# Antibody variants against a DUF5678 domain-containing protein from Thermoplasmatales

Target, a DUF5678 domain-containing protein: MENVALPDDVINSFKKFKNNYEAANKMYSELKDHKGEYVAIDNGKVKGYTETYEDALEKYGNIEGVFIELITDENILWIL

Starting antibody, an Fv made of a heavy-chain variable domain (HC) and a light-chain variable domain (LC), each numbered sequentially from its first residue: VH: QVQLVESGGGLVKPGGSLRLSCAASGFTFSNREMTWIRQAPGQGLEWVSYISSDGSTTYYADSVKGRFTISRDNAKNSLFLQMNSLRVEDTAVYYCARYVIPRGLDVWGQGTTVTVSS VL: DIQMTQSPSSLSASVGDRVTITCRASQSIEFALNWYQQKPGKAPKLLIYAAFNLFSGVPSRFSGSGSGTDFTLTISSLQPEDFATYYCQQVSSEGPLTFGQGTRLEIK

Every structure and every binding outcome described here is computed by a structure prediction model; nothing was measured in the lab.

## 1. HC Arg98Asn

HC Arg98 sits in CDR-H3, where it forms a salt bridge with target Glu54. The substitution puts a shorter, neutral asparagine in its place.

In terms of binding, Arg98Asn is predicted to be a large step backward from the running best, which remains the starting antibody. The model no longer places the variant confidently on the target, so there are no new contacts to interpret. The likely reason is charge: asparagine is polar but cannot form a salt bridge with Glu54.

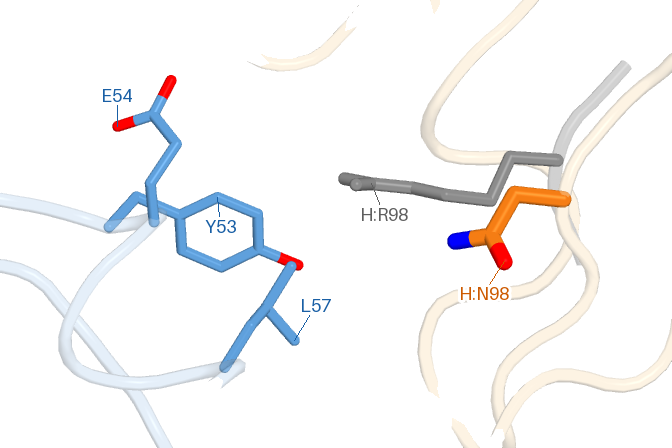
HC Arg98Asn, with the old side chain in gray, the new one in orange and target residues Tyr53, Glu54 and Leu57 in blue. The close-ups each come from a single predicted structure, whose polar contacts are dashed; a bond that most other predictions lack is treated as absent in the text.

## 2. HC Arg103Asp with HC Asp106Pro

Both positions are in CDR-H3. HC Arg103 lies against target Tyr53, hydrogen-bonds to the backbone of Ile68 and forms a salt bridge with Glu69. HC Asp106 is only marginally in contact with Tyr53.

When introduced into this binder together, Arg103Asp and Asp106Pro are predicted to impair binding to the target severely. The starting antibody is kept. Again the model finds no binding arrangement it trusts, so the new side chains cannot be read in detail. Aspartate would bring a negative charge towards Glu69, which probably hurts, but proline can also restrict the loop, and the pair does not separate the two effects.

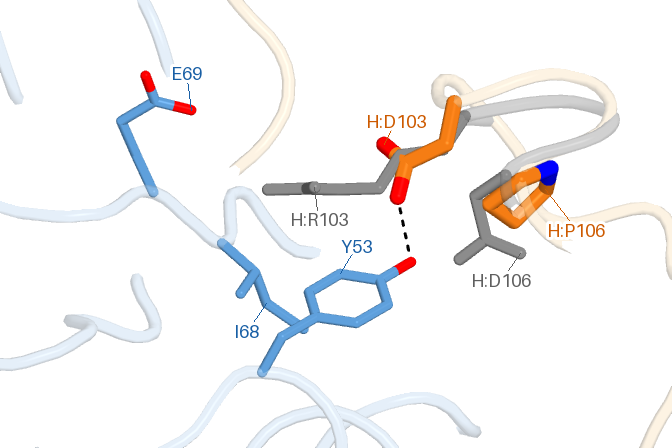
HC Arg103Asp and HC Asp106Pro, drawn with target residues Tyr53, Ile68 and Glu69.

## 3. LC Phe31Gly with LC Phe55Trp

LC Phe31, in CDR-L1, rests against the side chain of target Lys18. LC Phe55, in CDR-L2, sits at the edge of the interface near Glu69 and Asn75.

A change is made to the binder: Phe31Gly plus Phe55Trp. The predicted outcome for binding is a decline, and neither substitution is retained. Gly31 has only slight contact with Phe14, while Trp55 reaches Tyr53. The antibody also shifts on the target: HC Asn31 and HC Arg32 gain hydrogen bonds at Asn62 and Gly61, but LC Ile29, Ala50 and Phe52 lose contacts with Leu6, Phe14 and Lys18 respectively. Glycine has no side chain to fill the space left by phenylalanine, a plausible cause, though Trp55 may contribute.

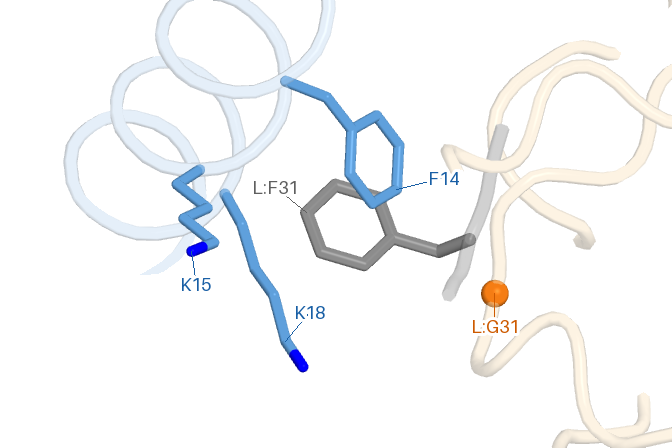
LC Phe31Gly, drawn with target residues Phe14, Lys15 and Lys18.

## 4. HC Arg32Tyr with LC Glu30Gln

HC Arg32, in CDR-H1, lies along target Leu57 and hydrogen-bonds to Asn62. LC Glu30, in CDR-L1, is at the margin near Ile11 and Lys15.

With Arg32Tyr and Glu30Gln, the association of this binder with the target is predicted to deteriorate, so the starting antibody still stands. Tyr32 exchanges its former contacts for a hydrogen bond to Glu58, and Gln30 settles against Leu6 and Ile11. One possible reason is that tyrosine lacks arginine's positive charge, which suits a surface carrying Glu54 and Glu58. Because the light chain changes too, this remains tentative.

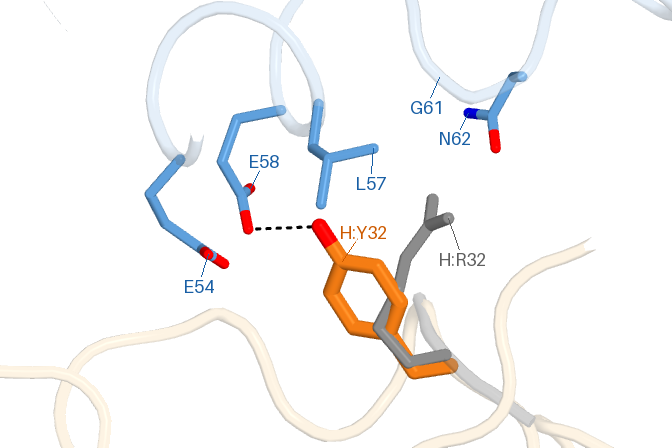
HC Arg32Tyr, drawn with target residues Glu54, Leu57, Glu58, Gly61 and Asn62.

## 5. LC Phe31Ile with LC Val91Ser

LC Phe31 is again the CDR-L1 residue resting against Lys18. LC Val91, in CDR-L3, contacts target Phe14.

In the Phe31Ile and Val91Ser variant, recognition of the target is predicted to be improved over the running best. Both substitutions are carried forward. Ile31 now lies against Phe14, while Ser91 keeps only slight contact with Val10 and Phe14. Elsewhere, LC Gln27 reaches Asn3, LC Ser93 reaches Pro7, and LC Ser56 exchanges a hydrogen bond to Glu69 for one to Tyr38. An aliphatic side chain against an aromatic ring is a favorable nonpolar pairing, which may explain part of the gain, but the two substitutions are not tested apart.

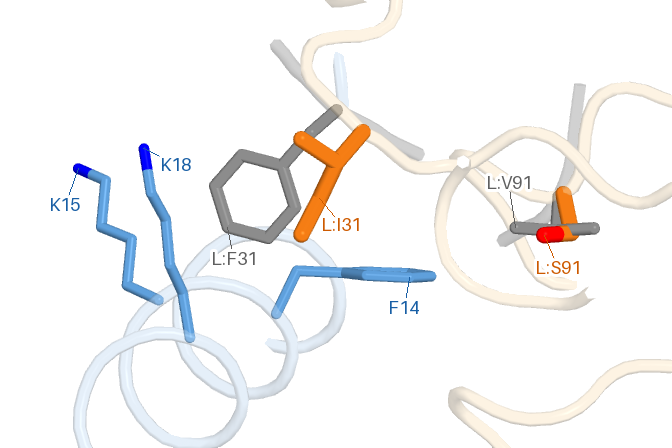
LC Phe31Ile and LC Val91Ser, drawn with target residues Phe14, Lys15 and Lys18.

## 6. HC Arg32Ile

In the new running best, HC Arg32 still lies along target Leu57 and hydrogen-bonds both to that residue's backbone and to Asn62. Here isoleucine replaces it, with no other change.

The sequence containing Arg32Ile is predicted to bind the target more loosely, and it is set aside. Ile32 keeps the contact with Leu57 but makes neither hydrogen bond. The antibody shifts, and HC Arg103 and HC Asp106 lose hydrogen bonds to the Ile68 backbone and Tyr53. Nonpolar contact alone seems insufficient here, probably because isoleucine has no positive charge to offer this acidic neighborhood.

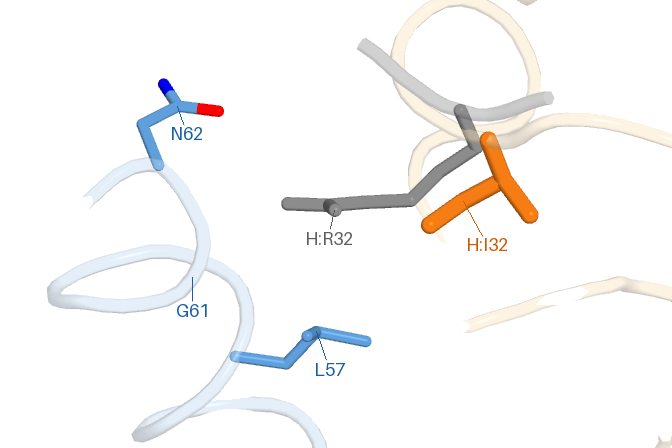
HC Arg32Ile, drawn with target residues Leu57, Gly61 and Asn62.

## 7. HC Pro102Val

HC Pro102 sits in CDR-H3 and contacts target Phe14 and Phe17, two aromatic residues on a helix.

In terms of binding, Pro102Val is predicted to be an improvement over the running best, and valine is carried forward. Val102 keeps both phenylalanines and adds Ser13. Its neighbor HC Ile101 also reaches Ser13, LC Ser56 meets Tyr53, and LC Glu94 meets Val10. A hydrogen bond from HC Arg103 to the Ile68 backbone is lost. Valine is compact and nonpolar, so it likely suits this patch, and as the only substitution it can be credited with the predicted gain.

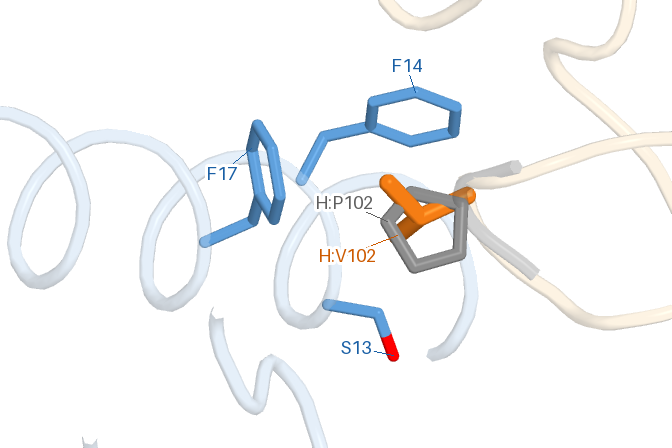
HC Pro102Val, drawn with target residues Ser13, Phe14 and Phe17.

## 8. LC Ser93Gly

LC Ser93, in CDR-L3, lies against target Pro7. Glycine removes its small side chain.

When introduced into this binder, Ser93Gly is predicted to impair binding to the target, and serine is retained. Gly93 leaves Pro7 and has only slight contact with Val10. Contacts are also lost farther away: HC Ile101 with Ser13, LC Glu30 with Ile11, and the hydrogen bond from LC Gln27 to the Val4 backbone. Loss of the side chain explains the missing Pro7 contact; glycine's added flexibility may contribute to the rest.

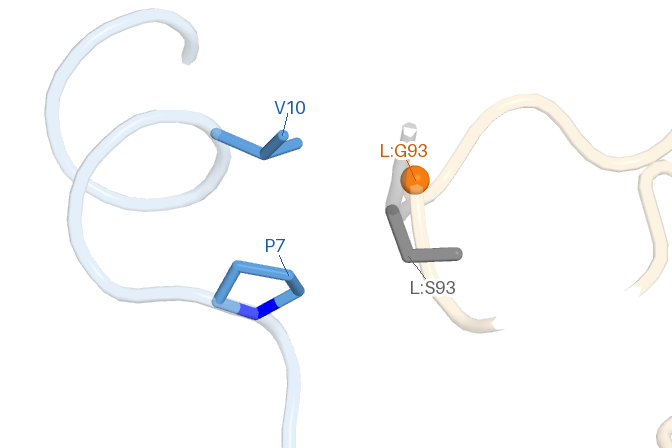
LC Ser93Gly, drawn with target residues Pro7 and Val10.

## 9. HC Arg103Ile with LC Ser91Trp

In the running best, HC Arg103 lies against target Tyr53 and hydrogen-bonds to the backbone of Val66. LC Ser91 has only slight contact with Val10 and Phe14.

A change is made to the binder: Arg103Ile plus Ser91Trp. The predicted outcome for binding is essentially no change, and neither substitution is adopted. Ile103 still rests against Tyr53 but gives up the hydrogen bond, while Trp91 makes fuller contact with Val10 and Phe14. The antibody shifts, and LC Gln27 loses its contacts with Asn3 and Val4. Gains in nonpolar contact may offset the polar losses, though the pair cannot show how each substitution contributes.

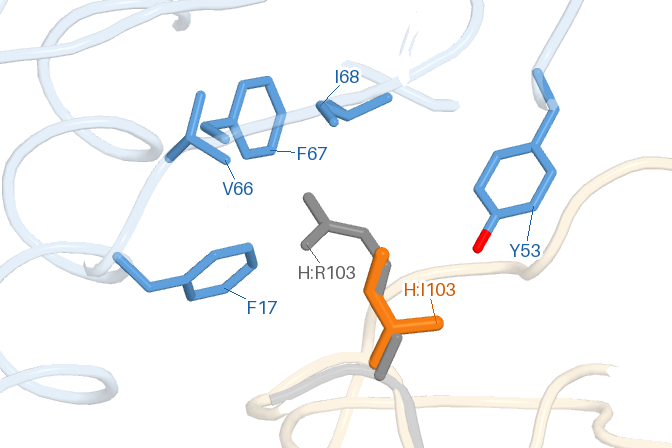
HC Arg103Ile, drawn with target residues Phe17, Tyr53, Val66, Phe67 and Ile68.

## 10. HC Arg103Gly with LC Tyr49Trp

HC Arg103 has the same contacts with Tyr53 and the Val66 backbone. LC Tyr49, a framework residue, lies against target Phe17 and hydrogen-bonds to Glu69 and the Ile68 backbone.

With Arg103Gly and Tyr49Trp, the association of this binder with the target is predicted to deteriorate sharply, and the running best is unchanged. The model offers no reliable arrangement, so no new contacts can be described. Glycine removes the side chain that meets Tyr53, and tryptophan is bulkier than tyrosine and lacks its hydroxyl group. Either could be responsible.

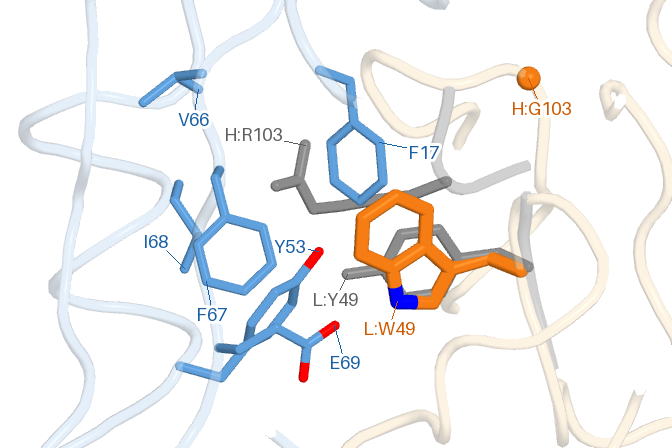
LC Tyr49Trp and HC Arg103Gly, with the variant laid onto the earlier design's pose and target residues Phe17, Tyr53, Val66, Phe67, Ile68 and Glu69 drawn.

## 11. LC Ile31Val

LC Ile31, introduced in the fifth variant, lies against target Phe14. Valine is slightly smaller but similarly branched and nonpolar.

In the Ile31Val variant, recognition of the target is predicted to be about equal to that of the running best, which keeps isoleucine. Val31 preserves the contact with Phe14, although LC Tyr49 loses its hydrogen bond to the Ile68 backbone. The close chemical similarity of the two side chains probably accounts for the result.

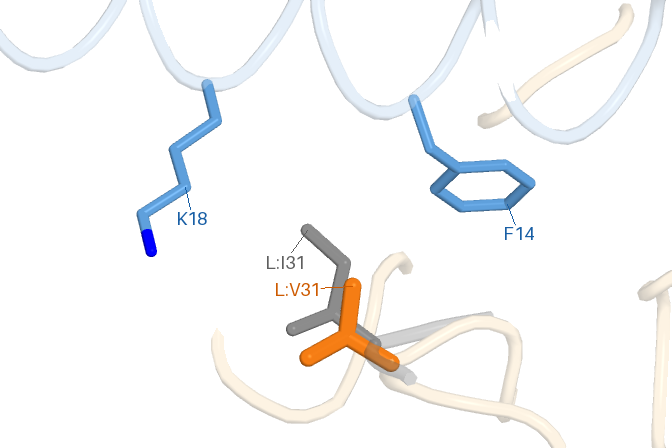
LC Ile31Val, drawn with target residues Phe14 and Lys18.

## 12. HC Arg103Leu

HC Arg103 is now changed alone. It still contacts target Tyr53 and hydrogen-bonds to the Val66 backbone.

The sequence containing Arg103Leu is predicted to bind the target with nearly unchanged tightness, and arginine stays in the running best. Leu103 holds the contact with Tyr53 without the hydrogen bond. LC Glu30 and LC Ala50 lose contacts with Ile11 and Phe14. The result suggests that a sizeable nonpolar side chain against Tyr53 can largely stand in for arginine.

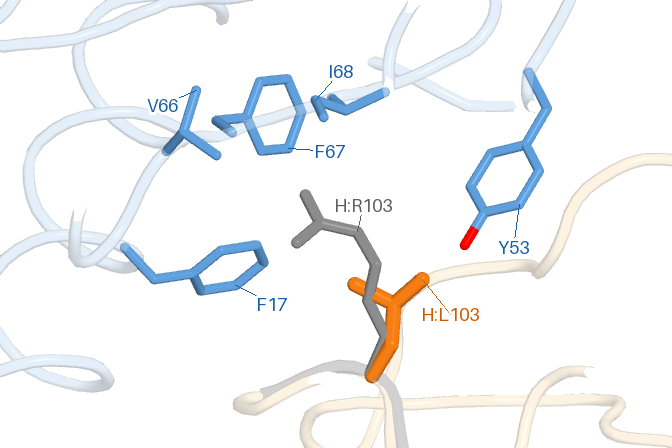
HC Arg103Leu, drawn with target residues Phe17, Tyr53, Val66, Phe67 and Ile68.

## 13. LC Ala50Tyr

LC Ala50, in CDR-L2, is a small residue touching both target Phe14 and Phe17. Tyrosine adds a large aromatic ring.

In terms of binding, Ala50Tyr is predicted to be a large step backward from the running best, so alanine is kept. Tyr50 retains Phe17 but loses Phe14, and the antibody shifts. HC Val102 leaves Ser13, LC Gln27 leaves Asn3, and HC Arg103 hydrogen-bonds to the Ile68 backbone instead of that of Val66. The added bulk probably does not fit in the space alanine occupies.

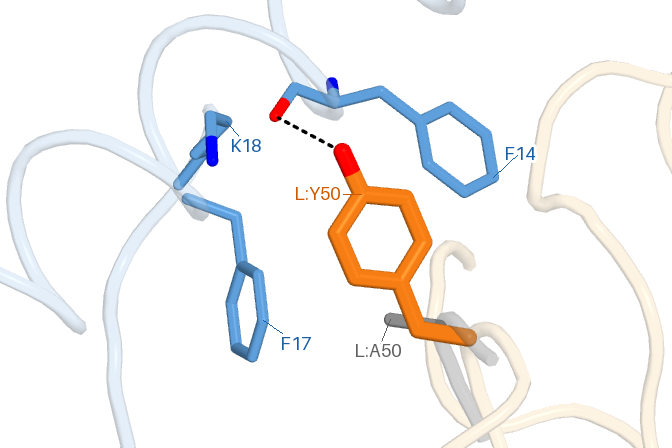
LC Ala50Tyr, drawn with target residues Phe14, Phe17 and Lys18.

## 14. LC Ser28Arg with LC Glu94Gln

LC Ser28, in CDR-L1, is at the periphery near target Leu6. LC Glu94, in CDR-L3, contacts Val10 but places its negative charge close to that of Asp9.

When introduced into this binder, Ser28Arg and Glu94Gln are predicted to have almost no effect on binding to the target, and neither is carried forward. Arg28 remains peripheral, and Gln94 keeps Val10 while removing the like-charge pairing. LC Glu30 loses its contact with Ile11. Relief of the repulsion might have been expected to help; the contacts do not explain why no net gain appears.

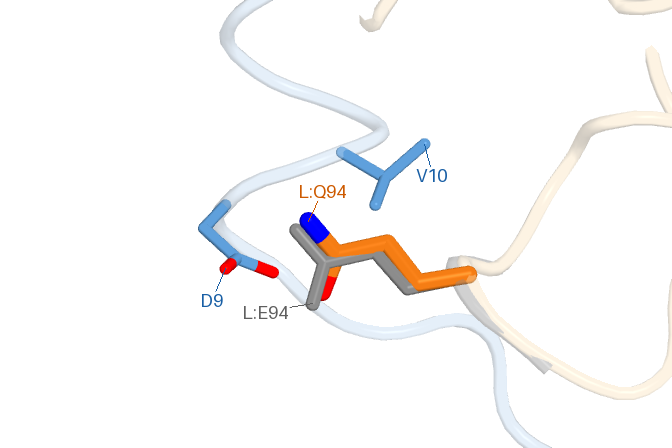
LC Glu94Gln, drawn with target residues Asp9 and Val10.

## 15. LC Ile31Tyr with LC Ala32Phe

These neighbors in CDR-L1 both contact target Phe14 in the running best. Both become larger and aromatic.

A change is made to the binder: Ile31Tyr plus Ala32Phe. The predicted outcome for binding is a steep decline, and the original pair is kept. Tyr31 moves off Phe14 and has only slight contact with Lys18, while Phe32 still meets Phe14. HC Val102 loses Ser13, and LC Glu30 loses Ile11. Two larger side chains probably crowd this region, but their separate effects are unknown.

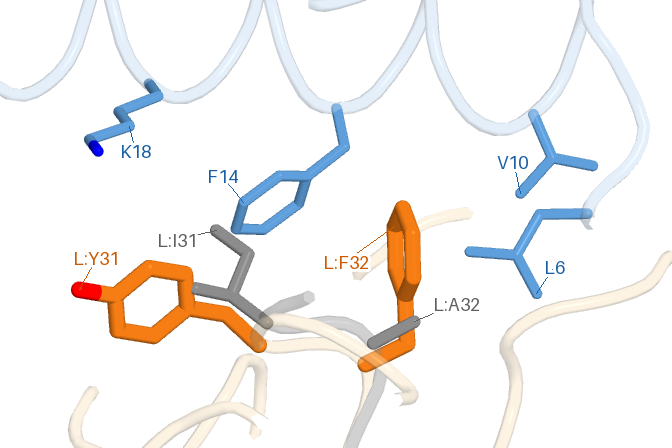
LC Ile31Tyr and LC Ala32Phe, drawn with target residues Leu6, Val10, Phe14 and Lys18.

## 16. HC Ile101Trp

HC Ile101, in CDR-H3, lies against target Val10 and Ser13, beside the valine introduced at 102.

With Ile101Trp, the association of this binder with the target is predicted to deteriorate markedly, and isoleucine remains. Trp101 rests against Asp9 instead, and LC Glu94 loses Val10. The likely problem is size: tryptophan does not keep the contacts made by the smaller isoleucine.

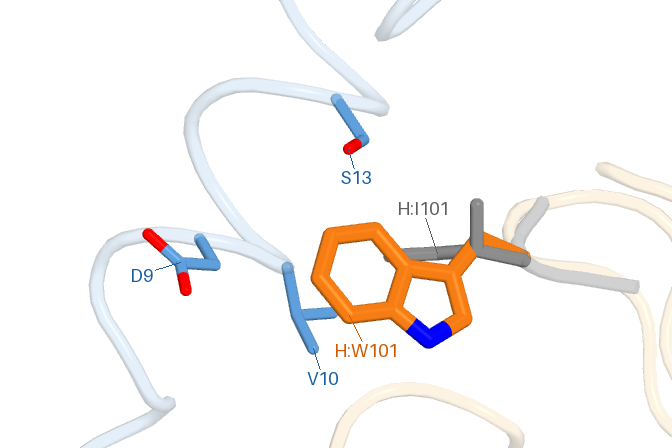
HC Ile101Trp, drawn with target residues Asp9, Val10 and Ser13.

## 17. HC Arg32Lys with LC Leu54Val

HC Arg32 lies along target Leu57 and hydrogen-bonds to Asn62. LC Leu54, in CDR-L2, is at the margin near Glu69 and Asn75.

In the Arg32Lys and Leu54Val variant, recognition of the target is predicted to be roughly equal to that of the running best, and neither substitution is adopted. Lys32 keeps Leu57 but not the hydrogen bond to Asn62; Val54 stays marginal, near Glu69. LC Tyr49 loses its hydrogen bond to the Ile68 backbone. Retained positive charge at 32 may explain why binding holds, with the caveat that two residues change.

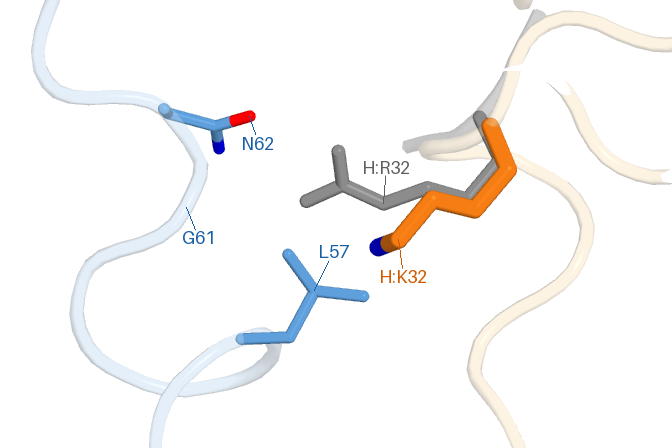
HC Arg32Lys, drawn with target residues Leu57, Gly61 and Asn62.

## The final design

The overall best is the seventh variant, which combines LC Phe31Ile, LC Val91Ser and HC Pro102Val. It is predicted to bind far better than the starting antibody.

Final antibody: VH: QVQLVESGGGLVKPGGSLRLSCAASGFTFSNREMTWIRQAPGQGLEWVSYISSDGSTTYYADSVKGRFTISRDNAKNSLFLQMNSLRVEDTAVYYCARYVIVRGLDVWGQGTTVTVSS VL: DIQMTQSPSSLSASVGDRVTITCRASQSIEIALNWYQQKPGKAPKLLIYAAFNLFSGVPSRFSGSGSGTDFTLTISSLQPEDFATYYCQQSSSEGPLTFGQGTRLEIK

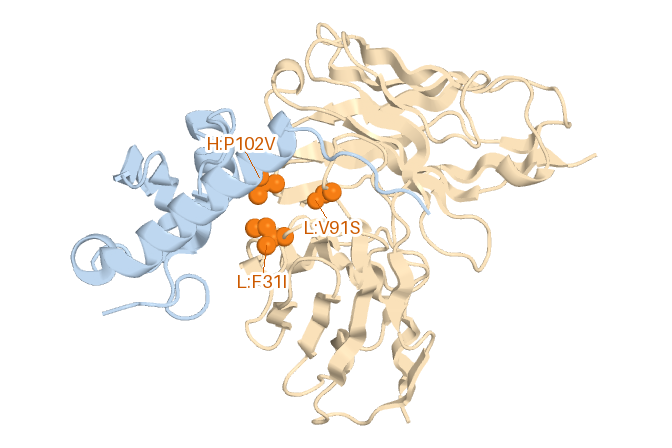
The whole final complex, with the target in pale blue, the binder in pale orange and the side chains that differ from the start shown as orange spheres.

## What this target wants from a binder

The predictions favor small or medium nonpolar side chains around target Val10, Ser13, Phe14 and Phe17. HC Val102 has the clearest support, since it was tested alone. HC Ile101 and LC Ala50 should not be exchanged for large aromatics. At LC 31, isoleucine and valine perform alike; glycine and tyrosine appear only in weaker pairs, so the case against them is less certain.

At the acidic edge, HC Arg98 should keep its salt bridge with Glu54. HC 32 favors a long, positively charged side chain that also lies along Leu57: isoleucine alone is worse, tyrosine is worse in a pair, and lysine holds in a pair.

HC 103 needs bulk against Tyr53 more than it needs charge, as leucine shows. Aspartate and glycine there coincide with severe losses, but each came with a second substitution. LC Tyr49 is best left alone, although its own contribution has not been isolated.

LC Ser93 should keep its small side chain near Pro7. LC 91 looks more tolerant, and neutralizing LC Glu94 brings no predicted benefit in the one pair that tried it.